The target is an antibiotic biosynthesis monooxygenase from a Geodermatophilaceae bacterium.

Target sequence: MIIVLAQASARPEHRDALAEALTRASVTSRNDPGCLAYSFHSDVEDANAFTSIERWENREDLDAHLATPHVAELIGGLQGKVTGPPVITVYEVSSSSVVG

Starting nanobody, numbered sequentially along the chain: QVQLVESGGGLVQAGGSLRLSCAASGITLRNYDMGWYRQAPGKERELVAGIEALYGTTYYADSVKGRFTISRDNAKNTVYLQMNSLKPEDTAVYYCAAWRIYPRFEFYWGQGTQVTVSS

Here is the predicted structure of the unmutated complex.
């Protein structure tokens, strides 16, 4: 199982447009093979800061997702809306359990 | 320093053809996903054709499917867009892009080349 955190900060004048694009990306990404969960979150202390929390079955499915046209469209569409390149961190999970 | 330099744009009559070229320096294009985007005045850039690095799988927007072909020449470090059966709606600035996620996020734009399709 793979966990991904993707972080990007909106330029203030484009914050709402970015949020809409990230919402559409979330809906589309949940339909990609191997996607177990996918959502974007706004930071309660910085409304311009967005973080995805993603779960993928395996690395192969994540890599296939990243190669899709809809991800390419999202990445290209970020130009001019973000303050810098997104930071994407991939965690390979060896085990997990629910507390309780 | 990474540079992507487009060429081959210009004015063409509807129904005509153009071939765009994107020559890269500072990176080896074989290792990058690549695409052609276009931007008409007042609109956002849209991906019209792409080719991914690993398997060379190609993508085309529905509006250009069957008319445009993306290709890559690794020996020349160049990507091409063959545009056939051009329509006035294809009028835009065309941008080459190259990107990869690993080992870190990189994204590069070219300067753009104007394509104008007259009726």
């Amino acid at each position: 199982m793979i966990i991904v955190l993707a972080q990007a900060s909106a330029r203030p004048e484009h914050r709402d447009a970015l949020a809409e694009a990230l919402t559409r990306a979330s809906v589309t990404s949940r339909n990609d093979p191997g996607c177990l969960a996918y959502s974007f979150h706004s930071d309660v202390e910085d409304a311009n800061a967005f973080t995805s929390i993603e779960r993928w079955e395996n690395r192969e499915d994540l890599d296939a997702h990243l190669a899709t046209p809809h991800v390419a469209e999202l990445i290209g569409g970020l130009q001019g809306k973000v303050t810098g390149p997104p930071v994407i961190t991939v965690y390979e999970v060896s085990s997990s359990s629910v507390v309780g | 320093q990474v540079q992507l330099v487009e060429s081959g744009g210009g004015l063409v009559q509807a129904g005509g053809s153009l071939r765009l070229s994107c020559a890269a320096s500072g990176i080896t294009l074989r290792n990058y996903d690549m695409g052609w985007y276009r931007q008409a005045p007042g609109k956002e850039r849209e991906l019209v054709a792409g080719i991914e690095a690993l398997y060379g799988t190609t993508y085309y927007a529905d509006s250009v499917k069957g008319r445009f072909t993306i290709s890559r020449d690794n020996a020349k470090n160049t990507v091409y867009l063959q545009m056939n059966s051009l329509k006035p709606e294809d009028t835009a600035v065309y941008y080459c892009a190259a990107w990869r996620i690993y080992p870190r996020f990189e994204f590069y734009w070219g300067q753009g080349t104007q394509v104008t399709v007259s009726s």

All the structures and outcomes described here come from computation, and none has been measured in an experiment.

What happens when the binder's CDR3 loop takes two substitutions, Ile101 to Arg and Tyr102 to Trp?

Prediction: The variant ranks far below the starting design, our first baseline. Ile101 packs against the target's Leu66 and Ile88, while Tyr102 hydrogen-bonds to target Arg59 and touches Leu66 and Val90. The variant has no reliable pose. Charge and extra bulk may both suit this largely hydrophobic patch poorly.

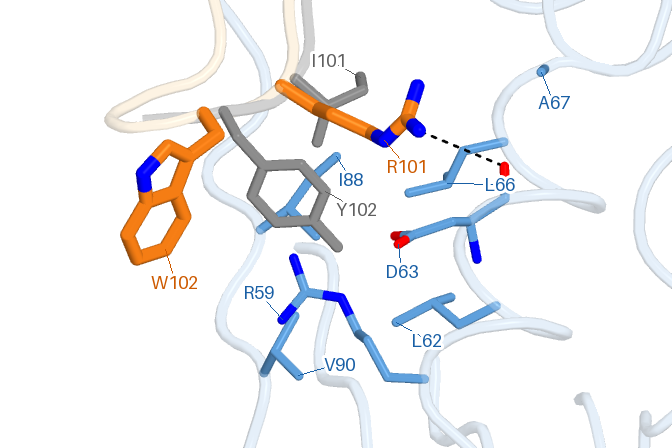
Ile101 to Arg and Tyr102 to Trp near target Arg59, Leu66 and Ile88, with old side chains gray, new ones orange and target residues blue. In every panel, a dashed line is a polar contact in that particular model; the discussion ignores those that don't recur across predictions.

What does Phe107 to Leu, also in CDR3, do?

Prediction: A large loss. The binder's phenylalanine lies against target Ile75, Gly76 and Gln79, and with leucine the complex cannot be placed confidently. The starting design may depend on a broad ring covering the helix surface that glycine leaves open.

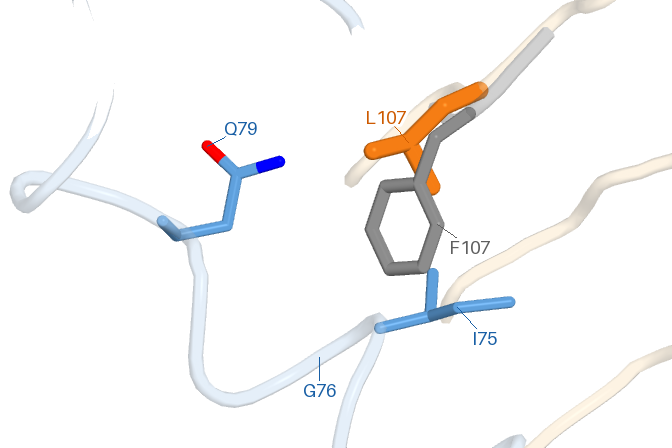
Phe107 to Leu, overlaid on the baseline pose, by target Ile75, Gly76 and Gln79.

How does the binder fare with Tyr102 to Met and Phe105 to Ile?

Prediction: The modelled interaction gets much weaker. Phe105, another CDR3 residue, normally rests on the target's Ile75, Pro85 and Pro86. Aromatic rings often pair well with proline, but both positions lose a ring here, and the uncertain pose cannot show which matters.

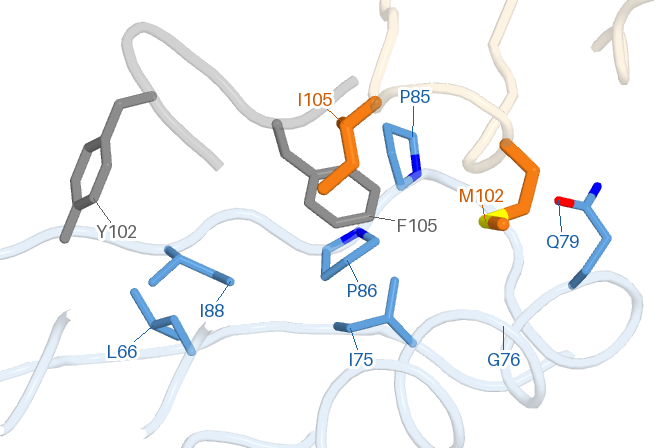
Tyr102 to Met and Phe105 to Ile near target Leu66, Ile75, Pro85 and Pro86.

What about Glu52 to Tyr and Leu54 to Arg, in the binder's CDR2?

Prediction: The pair is expected to help, and becomes the baseline. Glu52 only grazes target Ala67, and Leu54 has no lasting contact. Tyr52 now packs on Ala67 and hydrogen-bonds to the backbone of target Thr68, while Arg54 forms a salt bridge with target Asp63. The binder's Leu47 also gains packing on target Glu73. Either substitution could account for the gain.

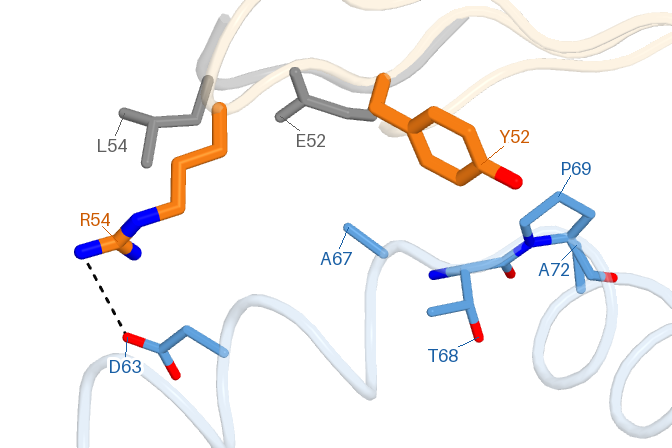
Glu52 to Tyr and Leu54 to Arg beside target Asp63, Ala67 and Thr68.

On this baseline, what is the effect of Phe105 to Trp?

Prediction: It is predicted to be deleterious. Tryptophan keeps the contacts with target Ile75, Pro85 and Pro86 and reaches Leu78 and Ile88 too. The contacts do not explain the loss, though the larger ring may fit less comfortably. Touching more of the target does not guarantee a better design.

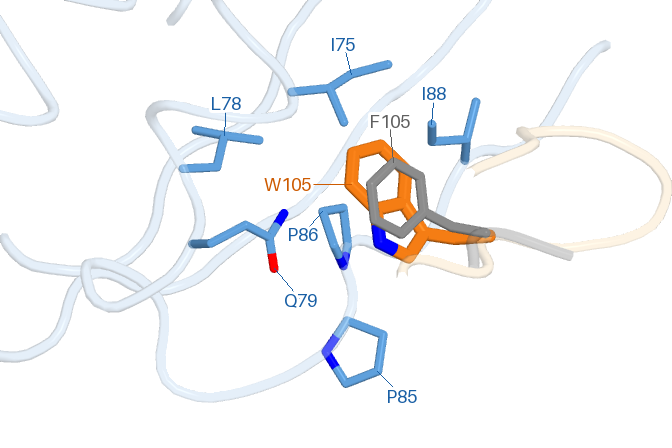
Phe105 to Trp among target Ile75, Leu78, Pro85, Pro86 and Ile88.

How does Phe107 to Leu behave alongside the new CDR2 residues?

Prediction: This time it is neutral, and the baseline stays. Leucine holds on to target Ile75 but gives up Gly76 and Gln79. Since the same substitution is very costly in the starting design, the added CDR2 contacts plausibly make the binder less dependent on this ring.

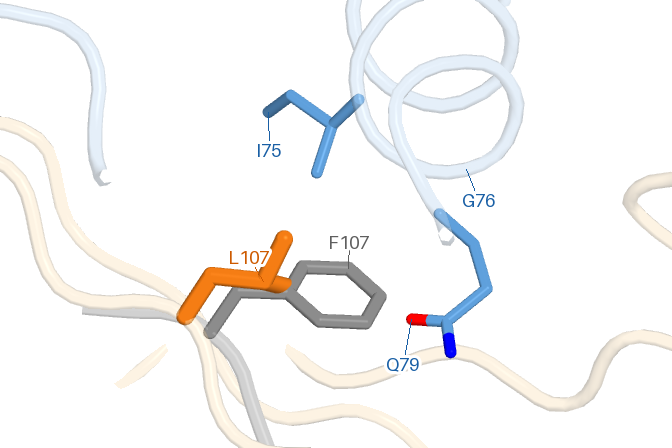
Phe107 to Leu next to target Ile75, Gly76 and Gln79.

What comes of combining Tyr52 to Asp with Phe105 to Trp?

Prediction: The variant ranks far lower. Asp52 scarcely reaches target Ala67 and loses the backbone hydrogen bond to Thr68, while Trp105 makes the same contacts as before. The drop exceeds that of Trp105 alone, which suggests that a short, acidic side chain is a poor fit at binder position 52.

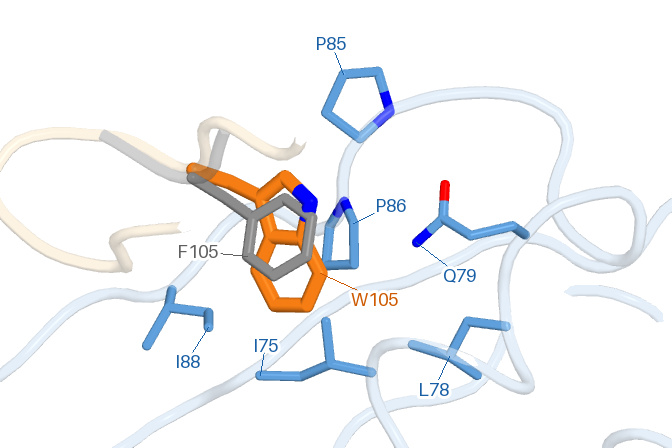
Phe105 to Trp near target Ile75, Leu78, Pro85 and Pro86.

Where do Tyr52 to Phe, Phe105 to Leu and Phe107 to Leu leave the design?

Prediction: About level with the baseline, which is retained. Phe52 lacks the hydrogen-bonding hydroxyl but spreads over target Ala67, Thr68, Pro69 and Ala72. Leu105 touches only target Pro86, and Leu107 only Ile75. Elsewhere, binder Ile101 gains packing on target Ile75 and binder Trp109 hydrogen-bonds to target Gln79, while binder Leu47 loses its backbone hydrogen bond to target Glu73. These shifts may roughly cancel.

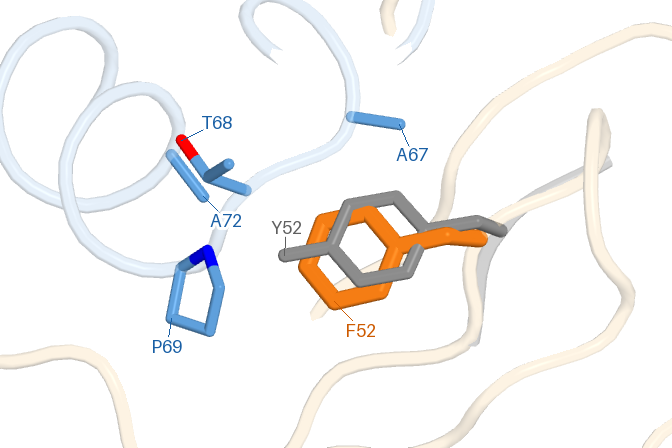
Tyr52 to Phe by target Ala67, Thr68, Pro69 and Ala72.

What if the binder takes Tyr52 to Thr, Tyr102 to Trp and Phe107 to Gly?

Prediction: The modelled interaction becomes far weaker, with no dependable pose. Threonine shortens the side chain facing target Ala67, tryptophan enlarges the one facing Arg59 and Leu66, and glycine removes the one covering Ile75. Any of these could contribute.

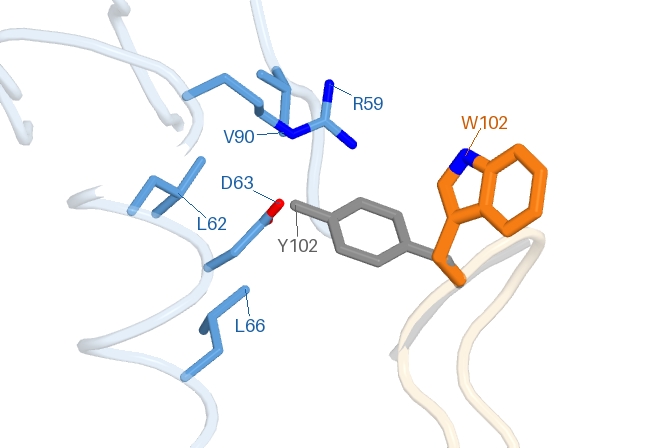
Tyr102 to Trp, overlaid on the baseline pose, near target Arg59, Leu66 and Val90.

How do Ile101 to Val, Tyr102 to Phe and Phe105 to His work together?

Prediction: They are expected to hurt badly, and the binder's placement becomes uncertain. Each looks modest, but together they trim the side chain on target Leu66 and Ile88, remove a hydroxyl near Arg59 and bring a polar ring to Ile75 and the prolines. Small disruptions along one loop may add up.

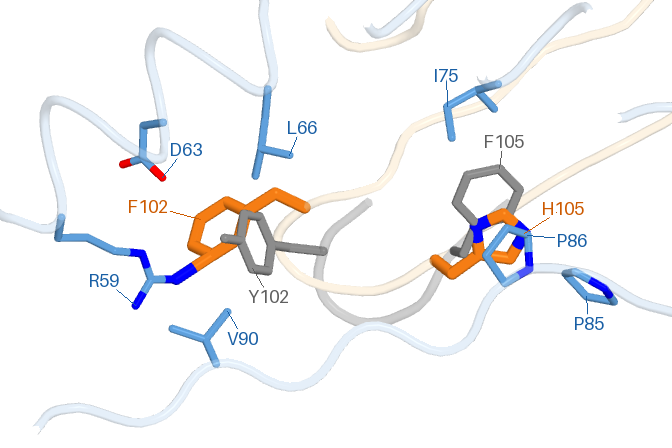
Tyr102 to Phe and Phe105 to His near target Arg59, Leu66, Ile75 and Pro86.

What does Tyr59 to Val do in the binder's CDR2?

Prediction: The ranking hardly moves, so tyrosine stays. Valine packs on target Pro69 as tyrosine does, and binder Leu47 picks up a contact with target Ala72. A small hydrophobic group seems to be enough here.

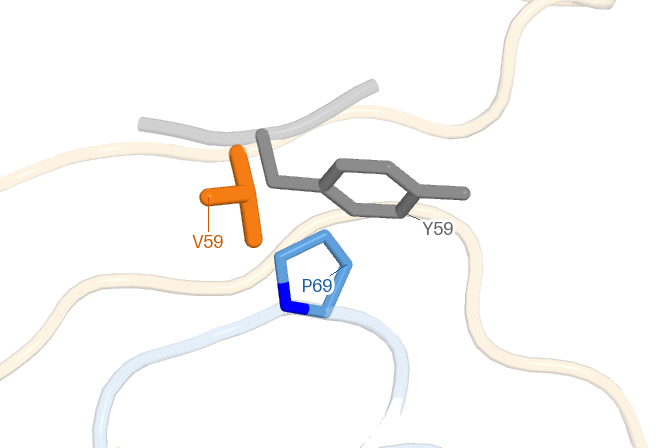
Phe107's neighbour loop aside, this view shows Tyr59 to Val against target Pro69.

And Phe107 to Arg?

Prediction: This substitution is predicted to be strongly deleterious. The ring's packing on target Ile75, Gly76 and Gln79 gives way to a complex with no trustworthy pose. As leucine is tolerated on this same baseline, the likely problem is a flexible, charged side chain on a surface that prefers nonpolar cover.

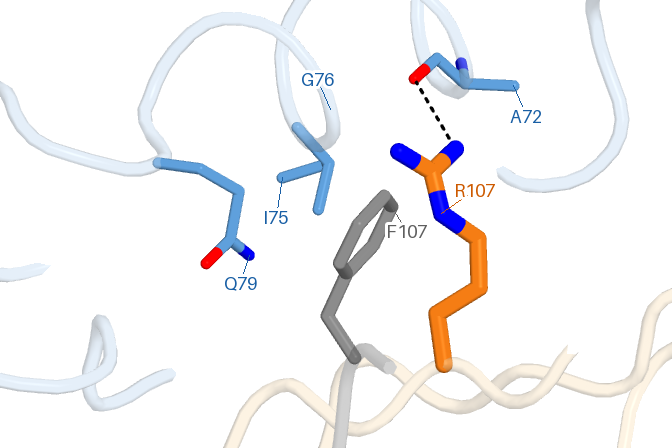
Phe107 to Arg near target Ala72, Ile75, Gly76 and Gln79.

What follows from Tyr52 to Lys, Arg54 to Glu and Tyr59 to Asp, all in CDR2?

Prediction: A large loss. Lys52 still packs on target Ala67 and hydrogen-bonds to its backbone, and binder Asp59 still touches target Pro69. Glu54, however, loses the salt bridge with target Asp63 and may be repelled by it. Binder Leu47 and Phe107 also lose their packing on target Glu73 and Gln79, respectively. Added acidity is a plausible cause, though no substitution is isolated.

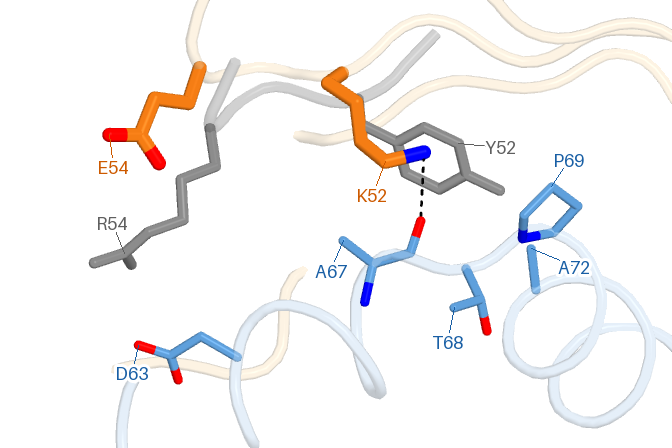
Tyr52 to Lys and Arg54 to Glu near target Asp63, Ala67 and Thr68.

How does the design respond to Tyr102 to Arg with Phe105 to Trp?

Prediction: It ranks lower. Arg102 trades tyrosine's packing on target Arg59 and Leu66 for a salt bridge with Asp63, which also brings it close to the like charge of Arg59. Trp105 makes its wider set of contacts and is already unfavorable alone, so the arginine's own effect is unclear.

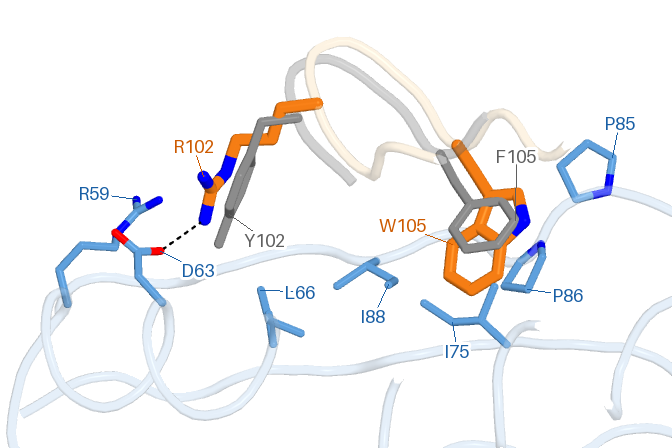
Tyr102 to Arg and Phe105 to Trp near target Arg59, Asp63, Ile75 and Pro86.

What is the result of Ile101 to Val and Tyr102 to Ala?

Prediction: The modelled interaction gets weaker. Val101 keeps target Ile88 but no longer reaches Leu66, and Ala102 makes no consistent contact. Both binder positions thus let go of Leu66, suggesting that this hydrophobic residue is worth covering.

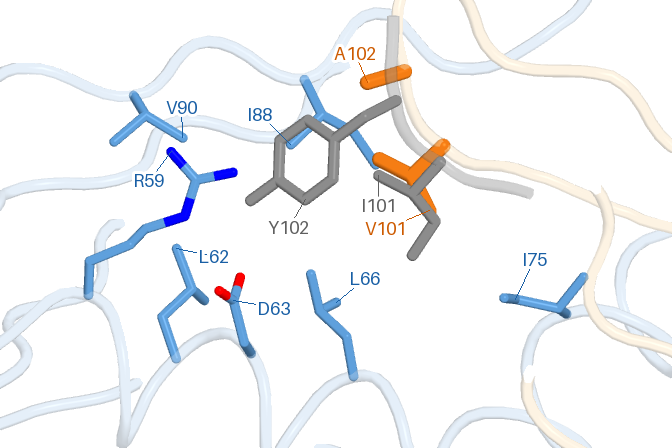
Ile101 to Val and Tyr102 to Ala around target Arg59, Leu66 and Ile88.

What about Tyr102 to Leu by itself?

Prediction: Leucine is predicted to be beneficial and joins the baseline. Where tyrosine lies on target Arg59 and Leu66, leucine contacts Leu66, Ile88 and Val90, and binder Ile101 gains packing on target Ile75. A branched, nonpolar side chain appears to settle well between the target's helix and strand, engaging a wholly hydrophobic patch.

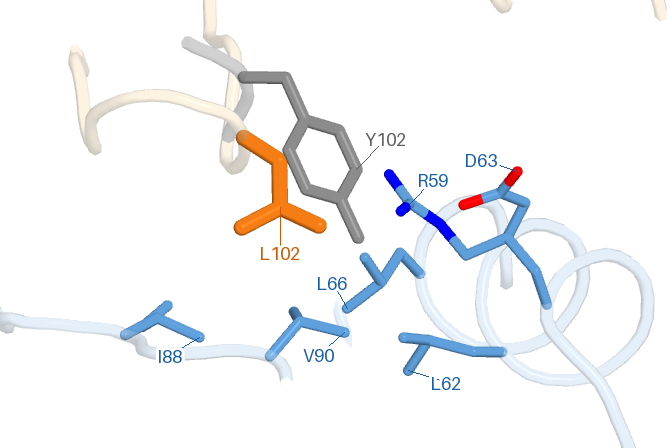
Tyr102 to Leu among target Arg59, Leu66, Ile88 and Val90.

Where do Tyr52 to Gln, Arg54 to Lys and Arg104 to Asp take the binder?

Prediction: The variant ranks higher, and all three substitutions are carried forward. Gln52 packs on target Ala67, and its hydrogen bond goes to that residue's backbone instead of Thr68's. Lys54 gives up the salt bridge with target Asp63, and CDR3 position 104 has no persistent contact before or after. Binder Leu47 gains packing on target Ala72. These contacts do not readily explain the gain, but they show that the salt bridge is dispensable here.

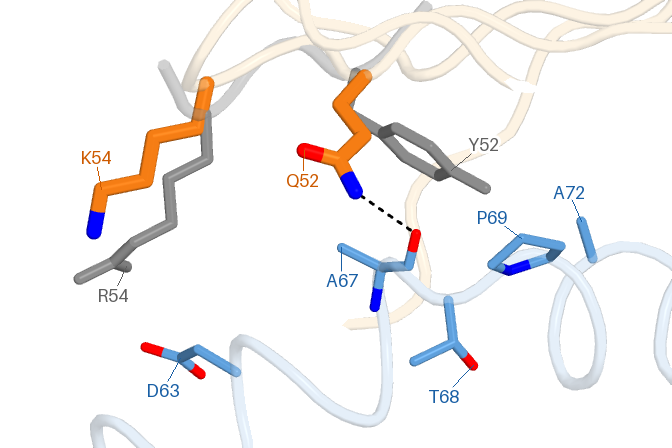
Tyr52 to Gln and Arg54 to Lys near target Asp63, Ala67 and Thr68.

What does Leu102 to Tyr do in this setting?

Prediction: The modelled interaction gets much weaker. Tyrosine returns to target Arg59 and Leu66, leaving behind leucine's contacts with Ile88 and Val90. This single reversal supports leucine's advantage on a second background, probably through its packing against the strand.

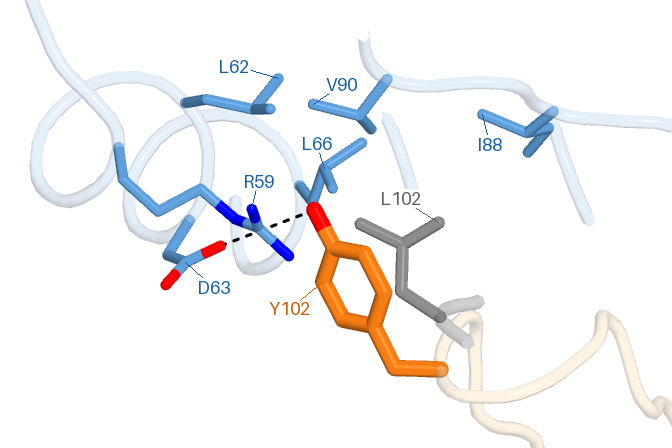
Leu102 to Tyr near target Arg59, Leu66, Ile88 and Val90.

How do Leu102 to Phe and Phe107 to Tyr compare with the baseline?

Prediction: They bring a loss, and the baseline stands. Phe102 touches the same target residues as leucine, but Tyr107 leaves Ile75, Gly76 and Gln79 for Pro85. Binder Ile101 loses target Ile75, and binder Phe105 loses target Pro85. New contacts from binder Arg45 to target Gln79 and binder Tyr59 to target Ala72 apparently do not compensate. CDR3 seems to shift, though either substitution could be responsible.

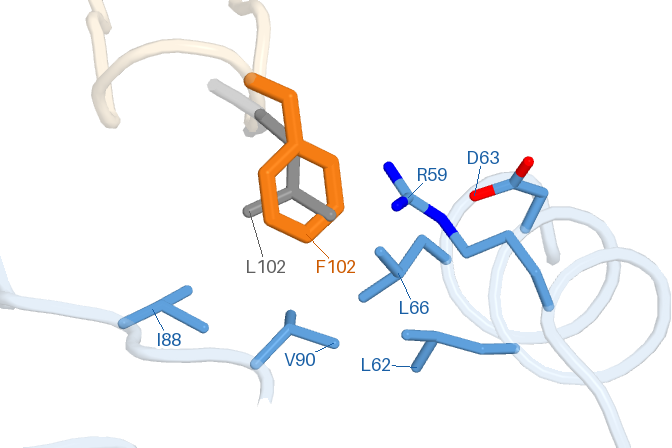
Leu102 to Phe beside target Leu66, Ile88 and Val90.

The best design overall carries Glu52 to Gln, Leu54 to Lys, Tyr102 to Leu and Arg104 to Asp. It ranks far above the start, and its interface is predicted with confidence.

Final sequence: QVQLVESGGGLVQAGGSLRLSCAASGITLRNYDMGWYRQAPGKERELVAGIQAKYGTTYYADSVKGRFTISRDNAKNTVYLQMNSLKPEDTAVYYCAAWRILPDFEFYWGQGTQVTVSS

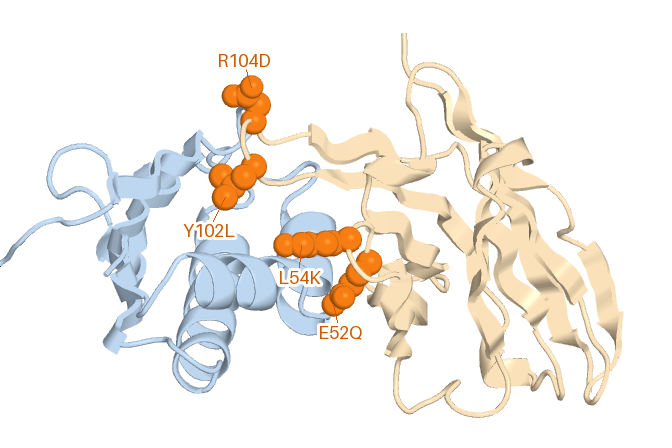
The final complex, with the target pale blue, the binder pale orange and side chains that differ from the start as orange spheres.

For this target, the predictions favor well-fitted hydrophobic side chains in CDR3. Binder Leu102 covers target Leu66, Ile88 and Val90, the best-supported single improvement, while Ile101 spans Leu66 and Ile75. Phe105 suits target Ile75, Pro85 and Pro86, and Phe107 covers Ile75, Gly76 and Gln79, with leucine an option at 107 only on some backgrounds. Binder Tyr37, Leu47, Trp99 and Trp109 complete the contact with the target from Pro69 to Gln79, though they are never varied.

In CDR2, the predictions favor an uncharged side chain at position 52 that reaches target Ala67, such as glutamine or tyrosine. Tyrosine or valine at binder position 59 serves for target Pro69. The leading designs have a basic residue at 54, but it need not form a salt bridge.

The predictions argue against tryptophan at binder position 105, arginine at 107 and a return to tyrosine at 102. Less certainly, because these changes come in combinations, they also disfavor shrinking 101 and 102 together and adding acidic residues to CDR2.